A nanobody on an acidic helix and a greasy strand: a study in mutants

The target is a DUF7718 domain-containing protein from Natrialbaceae; DUF marks a domain of unknown function. The binder is a nanobody, a single antibody domain that reaches its target mainly through three loops, CDR1, CDR2 and CDR3. Residues are numbered sequentially along each chain as shown.

Target sequence: MKRSFELSEYAGRPYHLVIRGEPDLTDPDEFAVTVYYNDPERGSSIPVARIDTDHGQSHLDKLFLEDAPKEWMDIDLWDAVDYLIDHHPEYARKHRDLTER

Starting binder sequence: QVQLQESGGGLVQAGGSLRLSCAASGRDFRIYLEGWYRQAPGKERELVATISRGGGTNYADSVRGRFTIARDNAKNTVYLQMNSLNPEDTAVYYCNALILDRETKDFNSYWGQGTQVTVSS

Backbone model:
Amino acid sequence: MKRSFELSEYAGRPYHLVIRGEPDLTDPDEFAVTVYYNDPERGSSIPVARIDTDHGQSHLDKLFLEDAPKEWMDIDLWDAVDYLIDHHPEYARKHRDLTER
Amino acid sequence: QVQLQESGGGLVQAGGSLRLSCAASGRDFRIYLEGWYRQAPGKERELVATISRGGGTNYADSVRGRFTIARDNAKNTVYLQMNSLNPEDTAVYYCNALILDRETKDFNSYWGQGTQVTVSS
């Protein structure tokens, strides 16, 4: 099951949260929570950060960084949502700073 | 079911202040993100300010330094303090919140009814 929500707009980038849970969102065995923005010039969605259960354990991927290592977490779906909502402005700012060099 | 109730809009002269309130009510829910959006006639809705559960705030560039968002957890109420208002702030202001209803396990975006803010020159 998959749902998407508006979060914010930061420096002209409209940020969204998408959540996915299997078999559903009630008590998922596996989940992913992704923060992304839509790039109108490219016509594509650009992921910024994700927390998911791939590899049998929850972890954070900071996708705005090249080759960032996975940060392992003990976190369920709803706390992952809370974490990414709270931290996404920092990730958005850092991503913009890196692309400005 | 969770409901959002807005108040505090009105008519004010340029340079004045208003404080908007948004109270959330319901049985068993968790709020993840709260905020204010605004829409002027003929324009698209735009984000004004947000506050997360952790207390992090975000503001549109056009209001940064003039508007402050704050939350009173005891009342489940979010406030938007609007200072140094100018005619360009004239719009309908909407409260929005991202809420988990723990009884139904429904996670969704909830909107208030809107409150008119009019800033005269």
């Amino acid at each position: 099951m998959k749902r998407s929500f508006e979060l914010s707009e930061y420096a002209g980038r409209p940020y969204h949260l998408v959540i996915r849970g299997e078999p559903d969102l009630t008590d998922p065995d596996e989940f992913a929570v992704t923060v992304y923005y839509n790039d109108p010039e490219r016509g594509s969605s650009i992921p910024v950060a994700r927390i998911d259960t791939d590899h049998g354990q929850s972890h954070l991927d900071k996708l705005f960084l090249e080759d960032a290592p996975k940060e392992w977490m003990d976190i369920d779906l709803w706390d992952a949502v809370d974490y990414l909502i709270d931290h996404h402005p920092e990730y958005a700012r850092k991503h913009r700073d890196l692309t400005e060099r | 079911q969770v409901q959002l109730q807005e108040s505090g809009g009105g008519l004010v002269q340029a340079g004045g202040s208003l404080r908007l309130s948004c109270a959330a009510s319901g049985r068993d829910f968790r709020i993840y993100l709260e905020g204010w959006y605004r829409q002027a006639p003929g324009k698209e809705r735009e984000l004004v300010a947000t506050i997360s559960r952790g207390g992090g705030t975000n503001y549109a560039d056009s209001v940064r330094g003039r508007f402050t968002i704050a939350r009173d957890n005891a009342k489940n109420t979010v406030y938007l303090q609007m200072n140094s208002l100018n005619p360009e702030d004239t719009a309908v202001y909407y409260c929005n919140a991202l809420i988990l209803d723990r009884e139904t396990k429904d996670f969704n975006s909830y909107w208030g009814q809107g409150t008119q803010v009019t800033v005269s020159s």

Every structure here is a computed model, and every verdict on binding is a model's score of that predicted interface, not a laboratory measurement.

In the starting design, the nanobody sat across a helical face of the target (W78, V81, D82, I85, D86) and the neighboring strands (R3 to S8, and I19). From CDR1, R30 formed salt bridges with target D79 and D82, Y32 lay against W78, V81 and D82, and L33 met L7 and I85. From CDR2, S52 hydrogen-bonded to D86 and R53 paired with D82. CDR3 supplied the greasy center: L98 against F5, L100 against W78, and F107 among F5, I19 and W78, with its backbone hydrogen-bonded to R3. Beside it, D106 formed a salt bridge with R3, and K105 rested on T26. Framework residues R45 and L47 touched E6 and S8.

Each mutant below was built from the best design so far, and took its place only if it was predicted to bind better.

The first mutant was N58Q/F107R. Its predicted affinity decreased greatly, and it was dropped. N58, in CDR2, had only grazed S8, E9 and Y10, whereas F107 was buried among F5, I19 and W78. With both replacements, the model found no placement it could trust. A likely reason is that arginine brings a positive charge into a greasy pocket, though the pair was not separated.

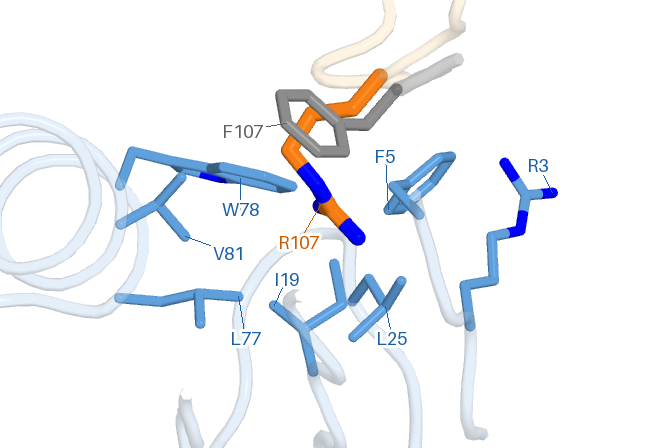
Close-up of F107R, laid onto the earlier design's pose, with the old side chain gray, the new one orange and target residues R3, F5, I19, L25, L77, W78 and V81 blue. Only one of the repeated predictions is pictured each time, with dashes for its possible hydrogen bonds; the text follows the consensus of the predictions, so the two can differ.

Next came K105T/F107R, two replacements in CDR3. Computed binding again went down by a wide margin. T105 did find new contacts, a hydrogen bond to R3 and packing on R3 and L25, but R107 kept only F5 of the old phenylalanine's partners. The binder shifted, and R45 and L47 lost their contacts with E6 and S8. The new contacts evidently did not make up for this, perhaps because a charged side chain is a poor substitute for a greasy one here.

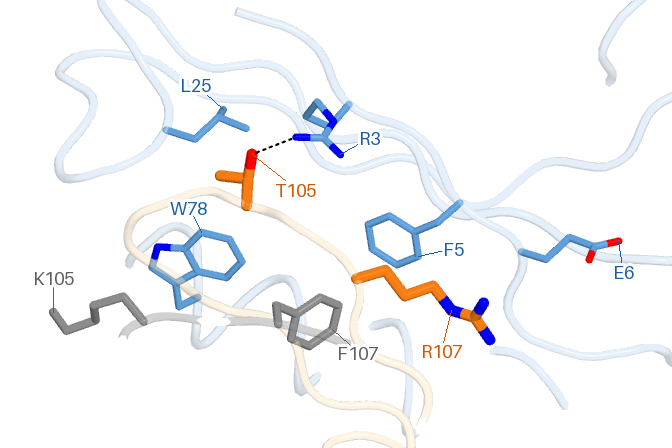
Close-up of F107R and K105T, with the old binder laid onto the new pose and target residues R3, F5, E6, L25 and W78.

R30G/L33F changed two CDR1 residues, and the mutant was far inferior by the score. Glycine has no side chain to replace R30's salt bridges with D79 and D82. F33 still packed on L7 and I85, as L33 had, but the salt bridge from R45 to E6 disappeared. The lost charge pairing may have contributed; the larger ring at position 33 cannot be ruled out.

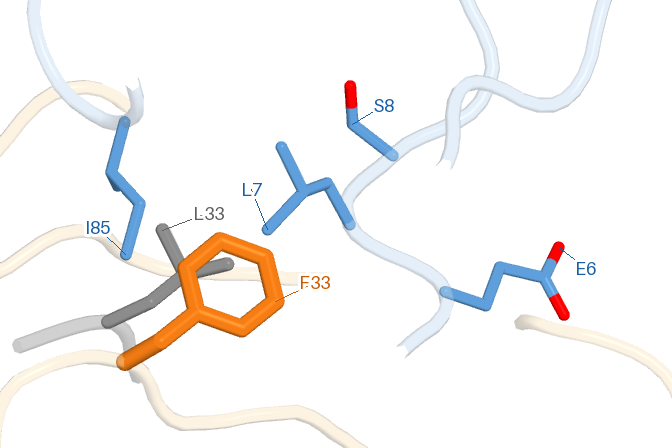
Close-up of L33F, with target residues E6, L7, S8 and I85.

R30M/G56S paired a CDR1 replacement with one in CDR2. Predicted affinity increased, and this mutant became the best design so far. M30 made no steady contact, so the salt bridges of R30 were given up. G56 had merely brushed D86; S56 packed on it, hydrogen-bonded to it through its own backbone, and used its side chain to hydrogen-bond to the backbone of D86. The gain plausibly reflects the hydroxyl that glycine lacks, although M30 came with it.

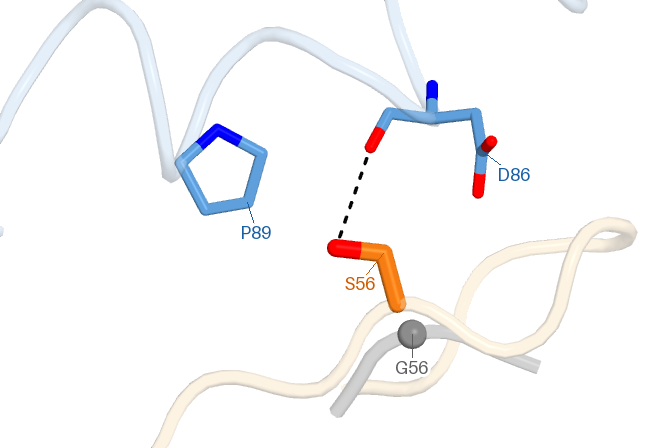
Close-up of G56S, with target residues D86 and P89.

N58L/L98G was tried on that design, and it scored far below it. L58 gained packing on S8, Y10 and P89. At the other end of the interface, G98 barely reached F5, where L98 had packed firmly, and the hydrogen bonds to R3 from the F107 backbone and from N108 were lost. The likeliest weakness is the missing greasy side chain at 98, but L58 was not tested alone.

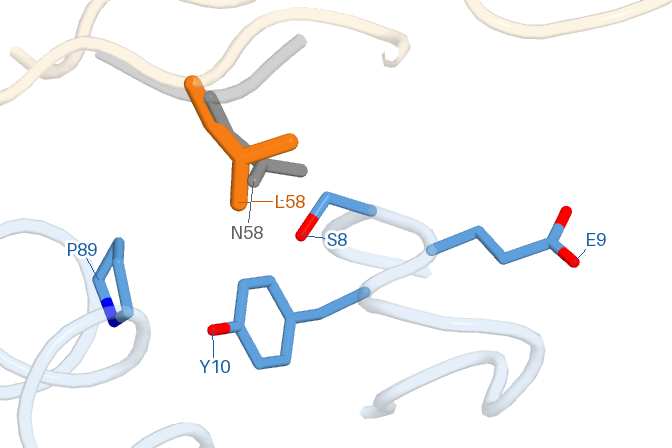
Close-up of N58L, with target residues S8, E9, Y10 and P89.

S56D/D106E placed one acid in CDR2 and exchanged another in CDR3. The predicted affinity fell sharply. D56 sat near target D86, a like charge, and the hydrogen bonds of S56 were gone. E106 carries the same charge as D106 but held no steady contact with R3. Repulsion between the two aspartates probably hurt, with the lost salt bridge a second candidate.

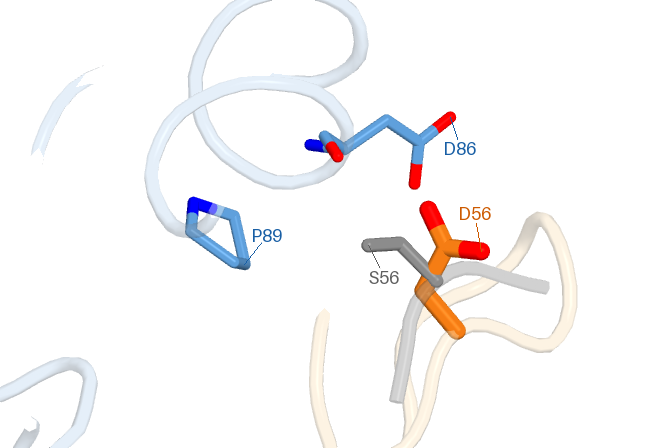
Close-up of S56D, with target residues D86 and P89.

S52R/S56P altered two CDR2 residues, both facing D86. Computed binding dropped heavily. S52 had packed on I85 and D86 and hydrogen-bonded to D86, while S56 held the same aspartate. The model no longer settled on a reliable placement. Arginine's positive charge might have been expected to suit D86, so its bulk is one possible problem; proline, which lacks serine's hydroxyl, is another suspect.

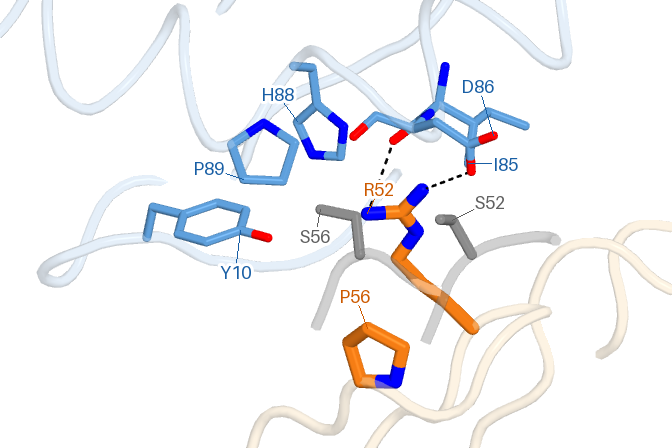
Close-up of S52R and S56P, with target residues Y10, I85, D86, H88 and P89.

Y32D/S52D put an acid in CDR1 and another in CDR2. The mutant was far inferior by the score. The model placed the binder differently: D32 now formed a salt bridge with R3 and touched S4 and F5, instead of covering W78, V81 and D82, and D52 had no steady contact. Two added negative charges probably fit poorly beside D82 and D86, and one new salt bridge did not compensate.

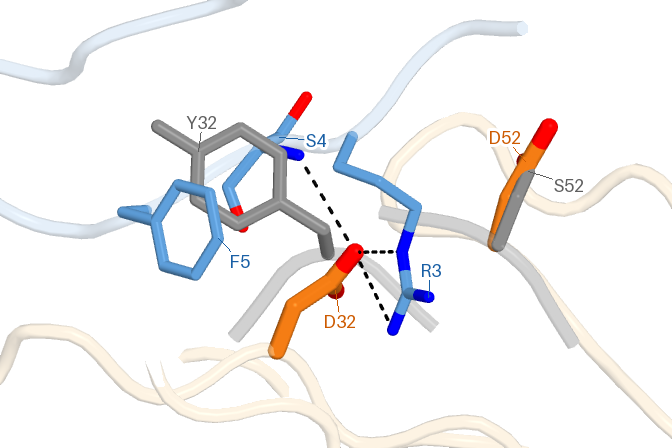
Close-up of Y32D and S52D, with the old binder laid onto the new pose and target residues R3, S4 and F5.

With N58T/K105R, one replacement fell in CDR2 and one in CDR3. This mutant scored above the best design so far and replaced it. T58 packed on S8 and P89, where N58 had only skimmed S8 and E9. R105 packed on T26, which K105 had hardly met in the previous best. Threonine's methyl group may suit P89, but the two gains arrived together and cannot be apportioned.

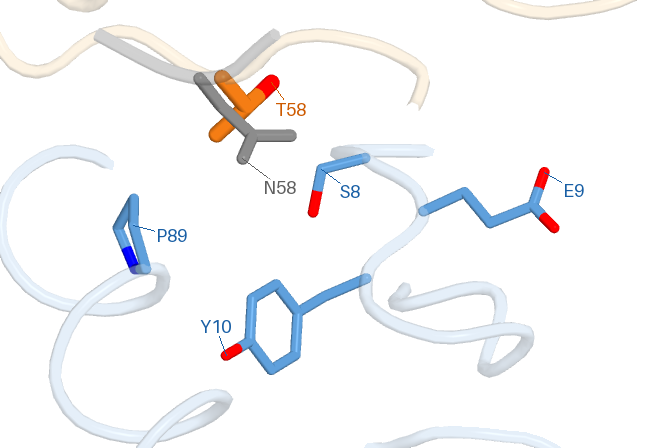
Close-up of N58T, with target residues S8, E9, Y10 and P89.

S52R/F107Y followed, and its predicted affinity was much lower. S52 had been holding D86, and F107 had been packed among F5, I19, W78 and V81. No dependable placement emerged for the mutant. Tyrosine keeps the aromatic ring but adds a polar hydroxyl, which may be unwelcome in so greasy a pocket; the arginine at 52 is at least as plausible a cause.

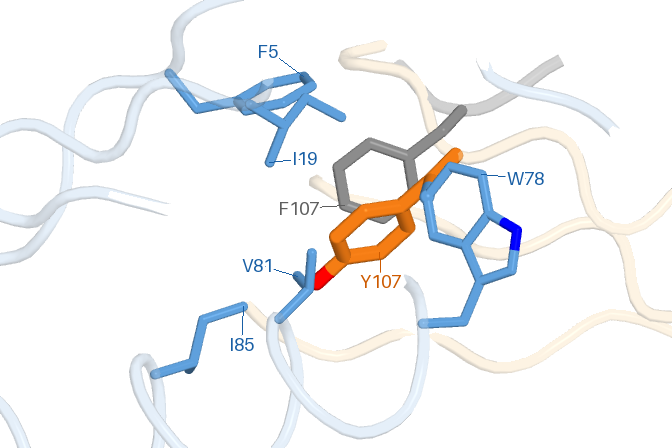
Close-up of F107Y, with target residues F5, I19, W78, V81 and I85.

M30I/E34F changed two CDR1 residues, neither of which steadily touched the target before or after. Computed binding went up, and the mutant became the best design so far. Around them, the side chain of Y32 gained a hydrogen bond to the backbone of W78 and packing on I85, and R105 reached W78. In exchange, F107 lost its backbone hydrogen bond to R3 and its packing on W78. These mixed changes do not clearly explain the gain.

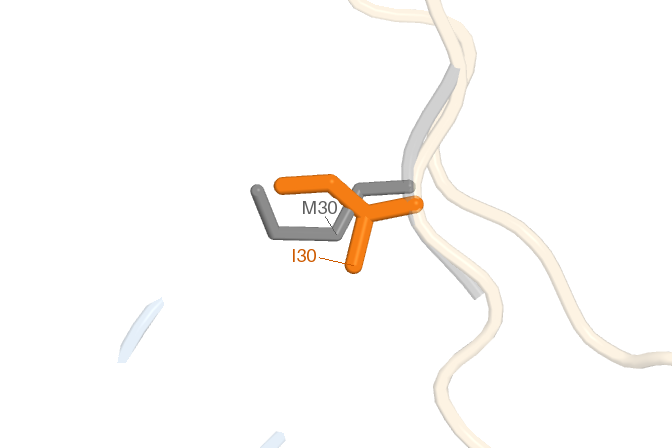
Close-up of M30I, where no target residue is close enough to be drawn.

S52R/L100F brought arginine to position 52 once more, now with a larger greasy residue in CDR3. Predicted affinity decreased greatly. S52 had contacted I85 and D86, and L100 had packed on W78; the model gave no trustworthy placement for either new side chain. Crowding by the bigger residues is a reasonable guess, but nothing here shows which one mattered more.

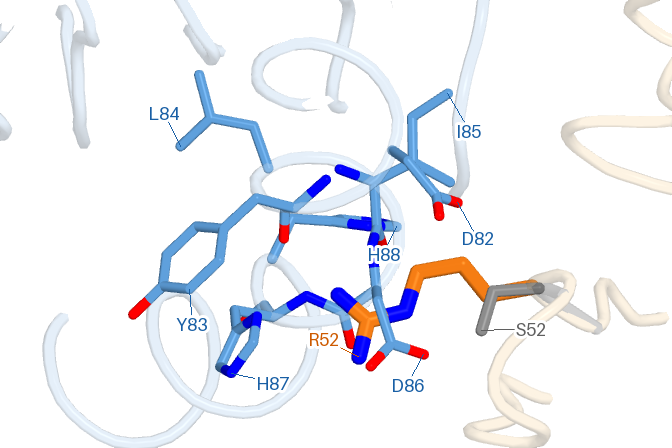
Close-up of S52R, laid onto the earlier design's pose, with target residues D82, Y83, L84, I85, D86, H87 and H88.

R105L/F107W was a CDR3 pair, and it was inferior by the score, though not drastically. L105 still packed on T26 but lost W78 and the hydrogen bond to the backbone of T26, which a leucine side chain cannot make. W107 recovered the backbone hydrogen bond to R3 and packed on W78, yet gave up L25 and L77. The hydrogen bond from Y32 to W78 also vanished.

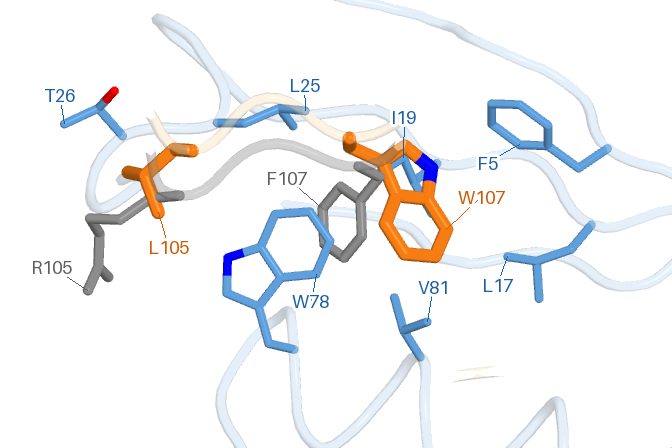
Close-up of F107W and R105L, with target residues F5, L17, I19, L25, T26, W78 and V81.

S56G/R105K restored the starting residues at two positions. The mutant's computed binding went down. G56 only grazed D86, having no side chain with which to hydrogen-bond to its backbone or pack on P89. K105 kept T26 but lost W78 and the hydrogen bond. F107 regained R3 and W78, without an overall predicted benefit. The loss agrees with the earlier gains at these positions, but again does not separate them.

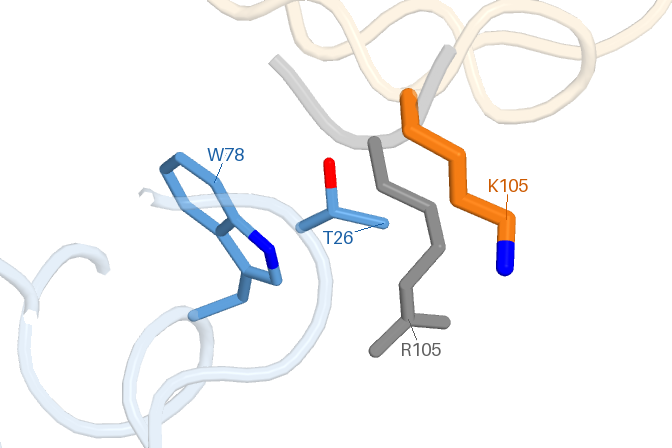
Close-up of R105K, with target residues T26 and W78.

Y32P/S56T joined a CDR1 replacement to a conservative one in CDR2. It scored below the best design so far. P32 barely met D82 and I85, and lost V81 and the hydrogen bond to W78. T56, by contrast, kept its hydrogen bond to the backbone of D86, added one to the D86 side chain, and still packed on P89. The contacts therefore point toward position 32, where proline lacks both the ring and the hydroxyl of tyrosine.

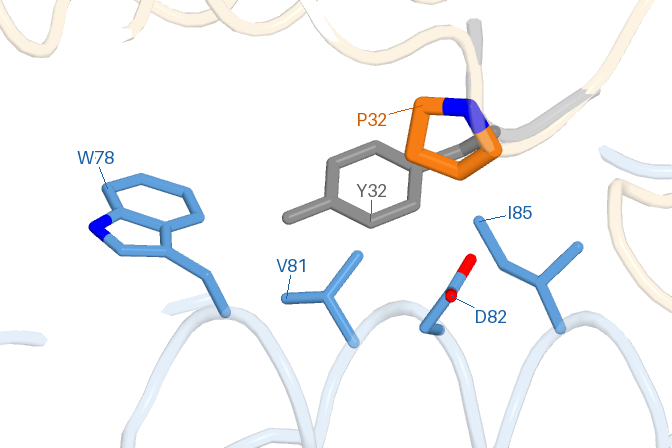
Close-up of Y32P, with target residues W78, V81, D82 and I85.

For Y32W/S56Q, the predicted affinity was also lower. W32 packed on W78, V81, D82 and I85, covering the helix broadly, but the hydrogen bond to the backbone of W78 was gone. Q56 still packed on D86 but lost its hydrogen bond there and its contact with P89. Tryptophan offers the greasy surface without tyrosine's hydroxyl, which may be part of the cost; the longer side chain at 56 may be the rest.

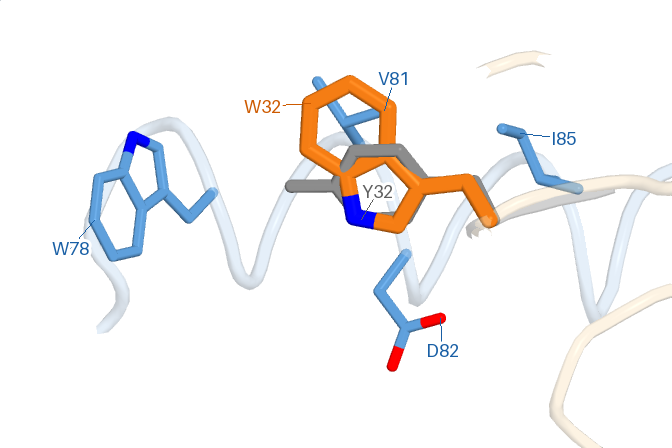
Close-up of Y32W, with target residues W78, V81, D82 and I85.

R105S/D106L removed a positive and a negative side chain from CDR3. Computed binding was essentially unchanged, so the best design so far was kept. S105 hardly touched T26 and W78, and L106 had no steady contact in place of the salt bridge to R3. Meanwhile, the F107 backbone and N108 hydrogen-bonded to R3, and F107 packed on W78. These new contacts may have offset the losses.

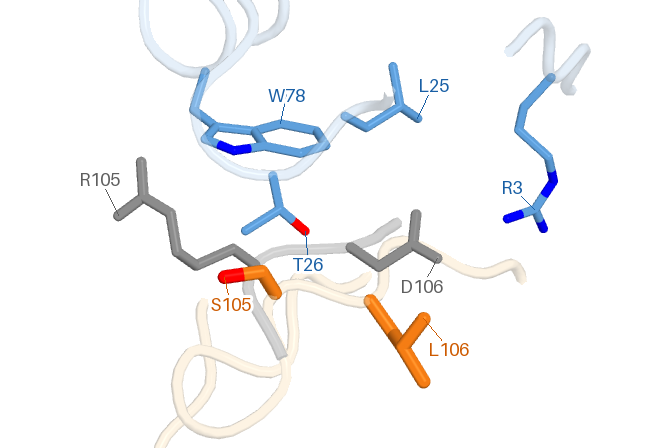
Close-up of R105S and D106L, with target residues R3, L25, T26 and W78.

L98E/D106F swapped a greasy residue for an acid and an acid for a greasy residue. The mutant was far inferior by the score. L98 had packed on F5, and D106 had paired with R3; afterward the model had no firm placement to offer. A negative charge facing a greasy phenylalanine is the likelier fault, since another greasy replacement at 106 had been tolerated alongside R105S.

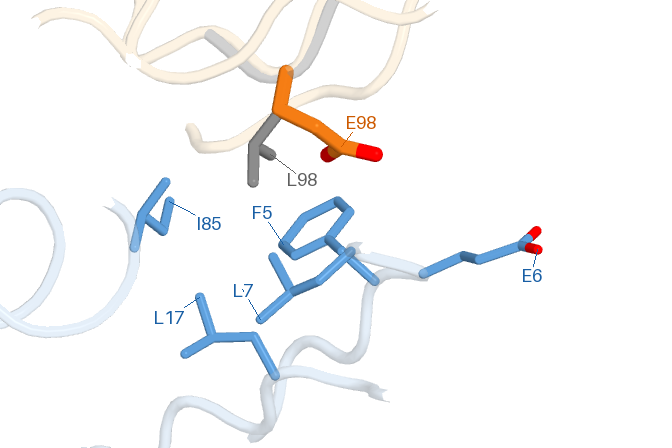
Close-up of L98E, laid onto the earlier design's pose, with target residues F5, E6, L7, L17 and I85.

S52K/L100I tested lysine at position 52, with a near-equivalent greasy residue in CDR3. Predicted affinity fell steeply. The model lost confidence in the placement, and with it the contacts of S52 with I85 and D86 and of L100 with W78. Since isoleucine resembles leucine in size and character, the long charged lysine is the more likely problem, though not a proven one.

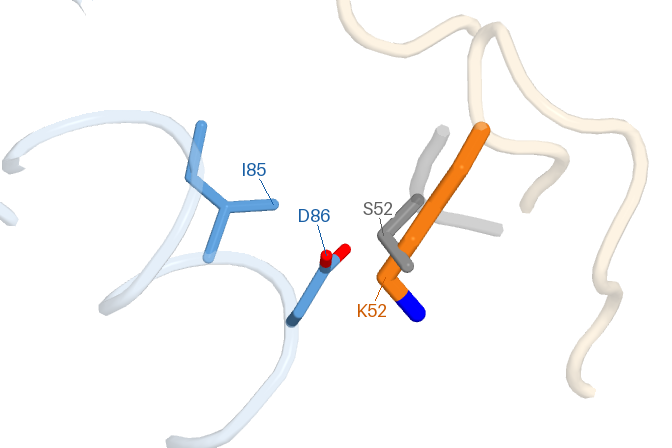
Close-up of S52K, with target residues I85 and D86.

The best design overall was the M30I/E34F mutant, which also carried G56S, N58T and K105R. Relative to the start, position 30 had gone from arginine to isoleucine. Its predicted affinity was far above that of the starting design, with a confidently modelled interface.

Final binder sequence: QVQLQESGGGLVQAGGSLRLSCAASGRDFIIYLFGWYRQAPGKERELVATISRGGSTTYADSVRGRFTIARDNAKNTVYLQMNSLNPEDTAVYYCNALILDRETRDFNSYWGQGTQVTVSS

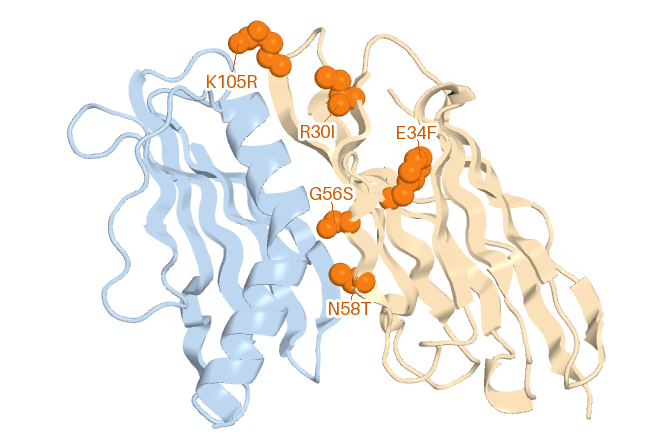
The whole final complex, with the target pale blue, the binder pale orange and the side chains that differ from the start shown as orange spheres.

What the predictions favor is a greasy CDR3 core flanked by small polar residues that meet the acidic helix. At 107, phenylalanine was preferred in every comparison: arginine, tyrosine and tryptophan all came with losses, always alongside another replacement. L98 should stay greasy to cover F5, as glycine and glutamate both accompanied large losses. L100 suits W78, but its alternatives were tried only with a charged residue at 52, so they remain unjudged.

Near D86, position 52 favors a small serine; arginine, lysine and aspartate all coincided with steep declines. Serine also looks best at 56, where aspartate is a particular risk beside D86, while threonine kept good contacts in a mutant weakened elsewhere. Threonine at 58 is favored for S8 and P89. At 32, tyrosine combines a ring for the helix with a hydroxyl for the W78 backbone, and aspartate, proline and tryptophan all fared worse in their pairs.

Some positions are more forgiving, or less clear. Arginine at 105 reaches T26 and W78, and D106 pairs with R3, yet losing both together cost nothing overall. The salt bridges of R30 also proved dispensable in the company of G56S, and the later gain from isoleucine at 30 with phenylalanine at 34 has no clear contact to explain it. The main things to avoid are charges in the greasy pocket, long side chains at 52 and added acids beside D86.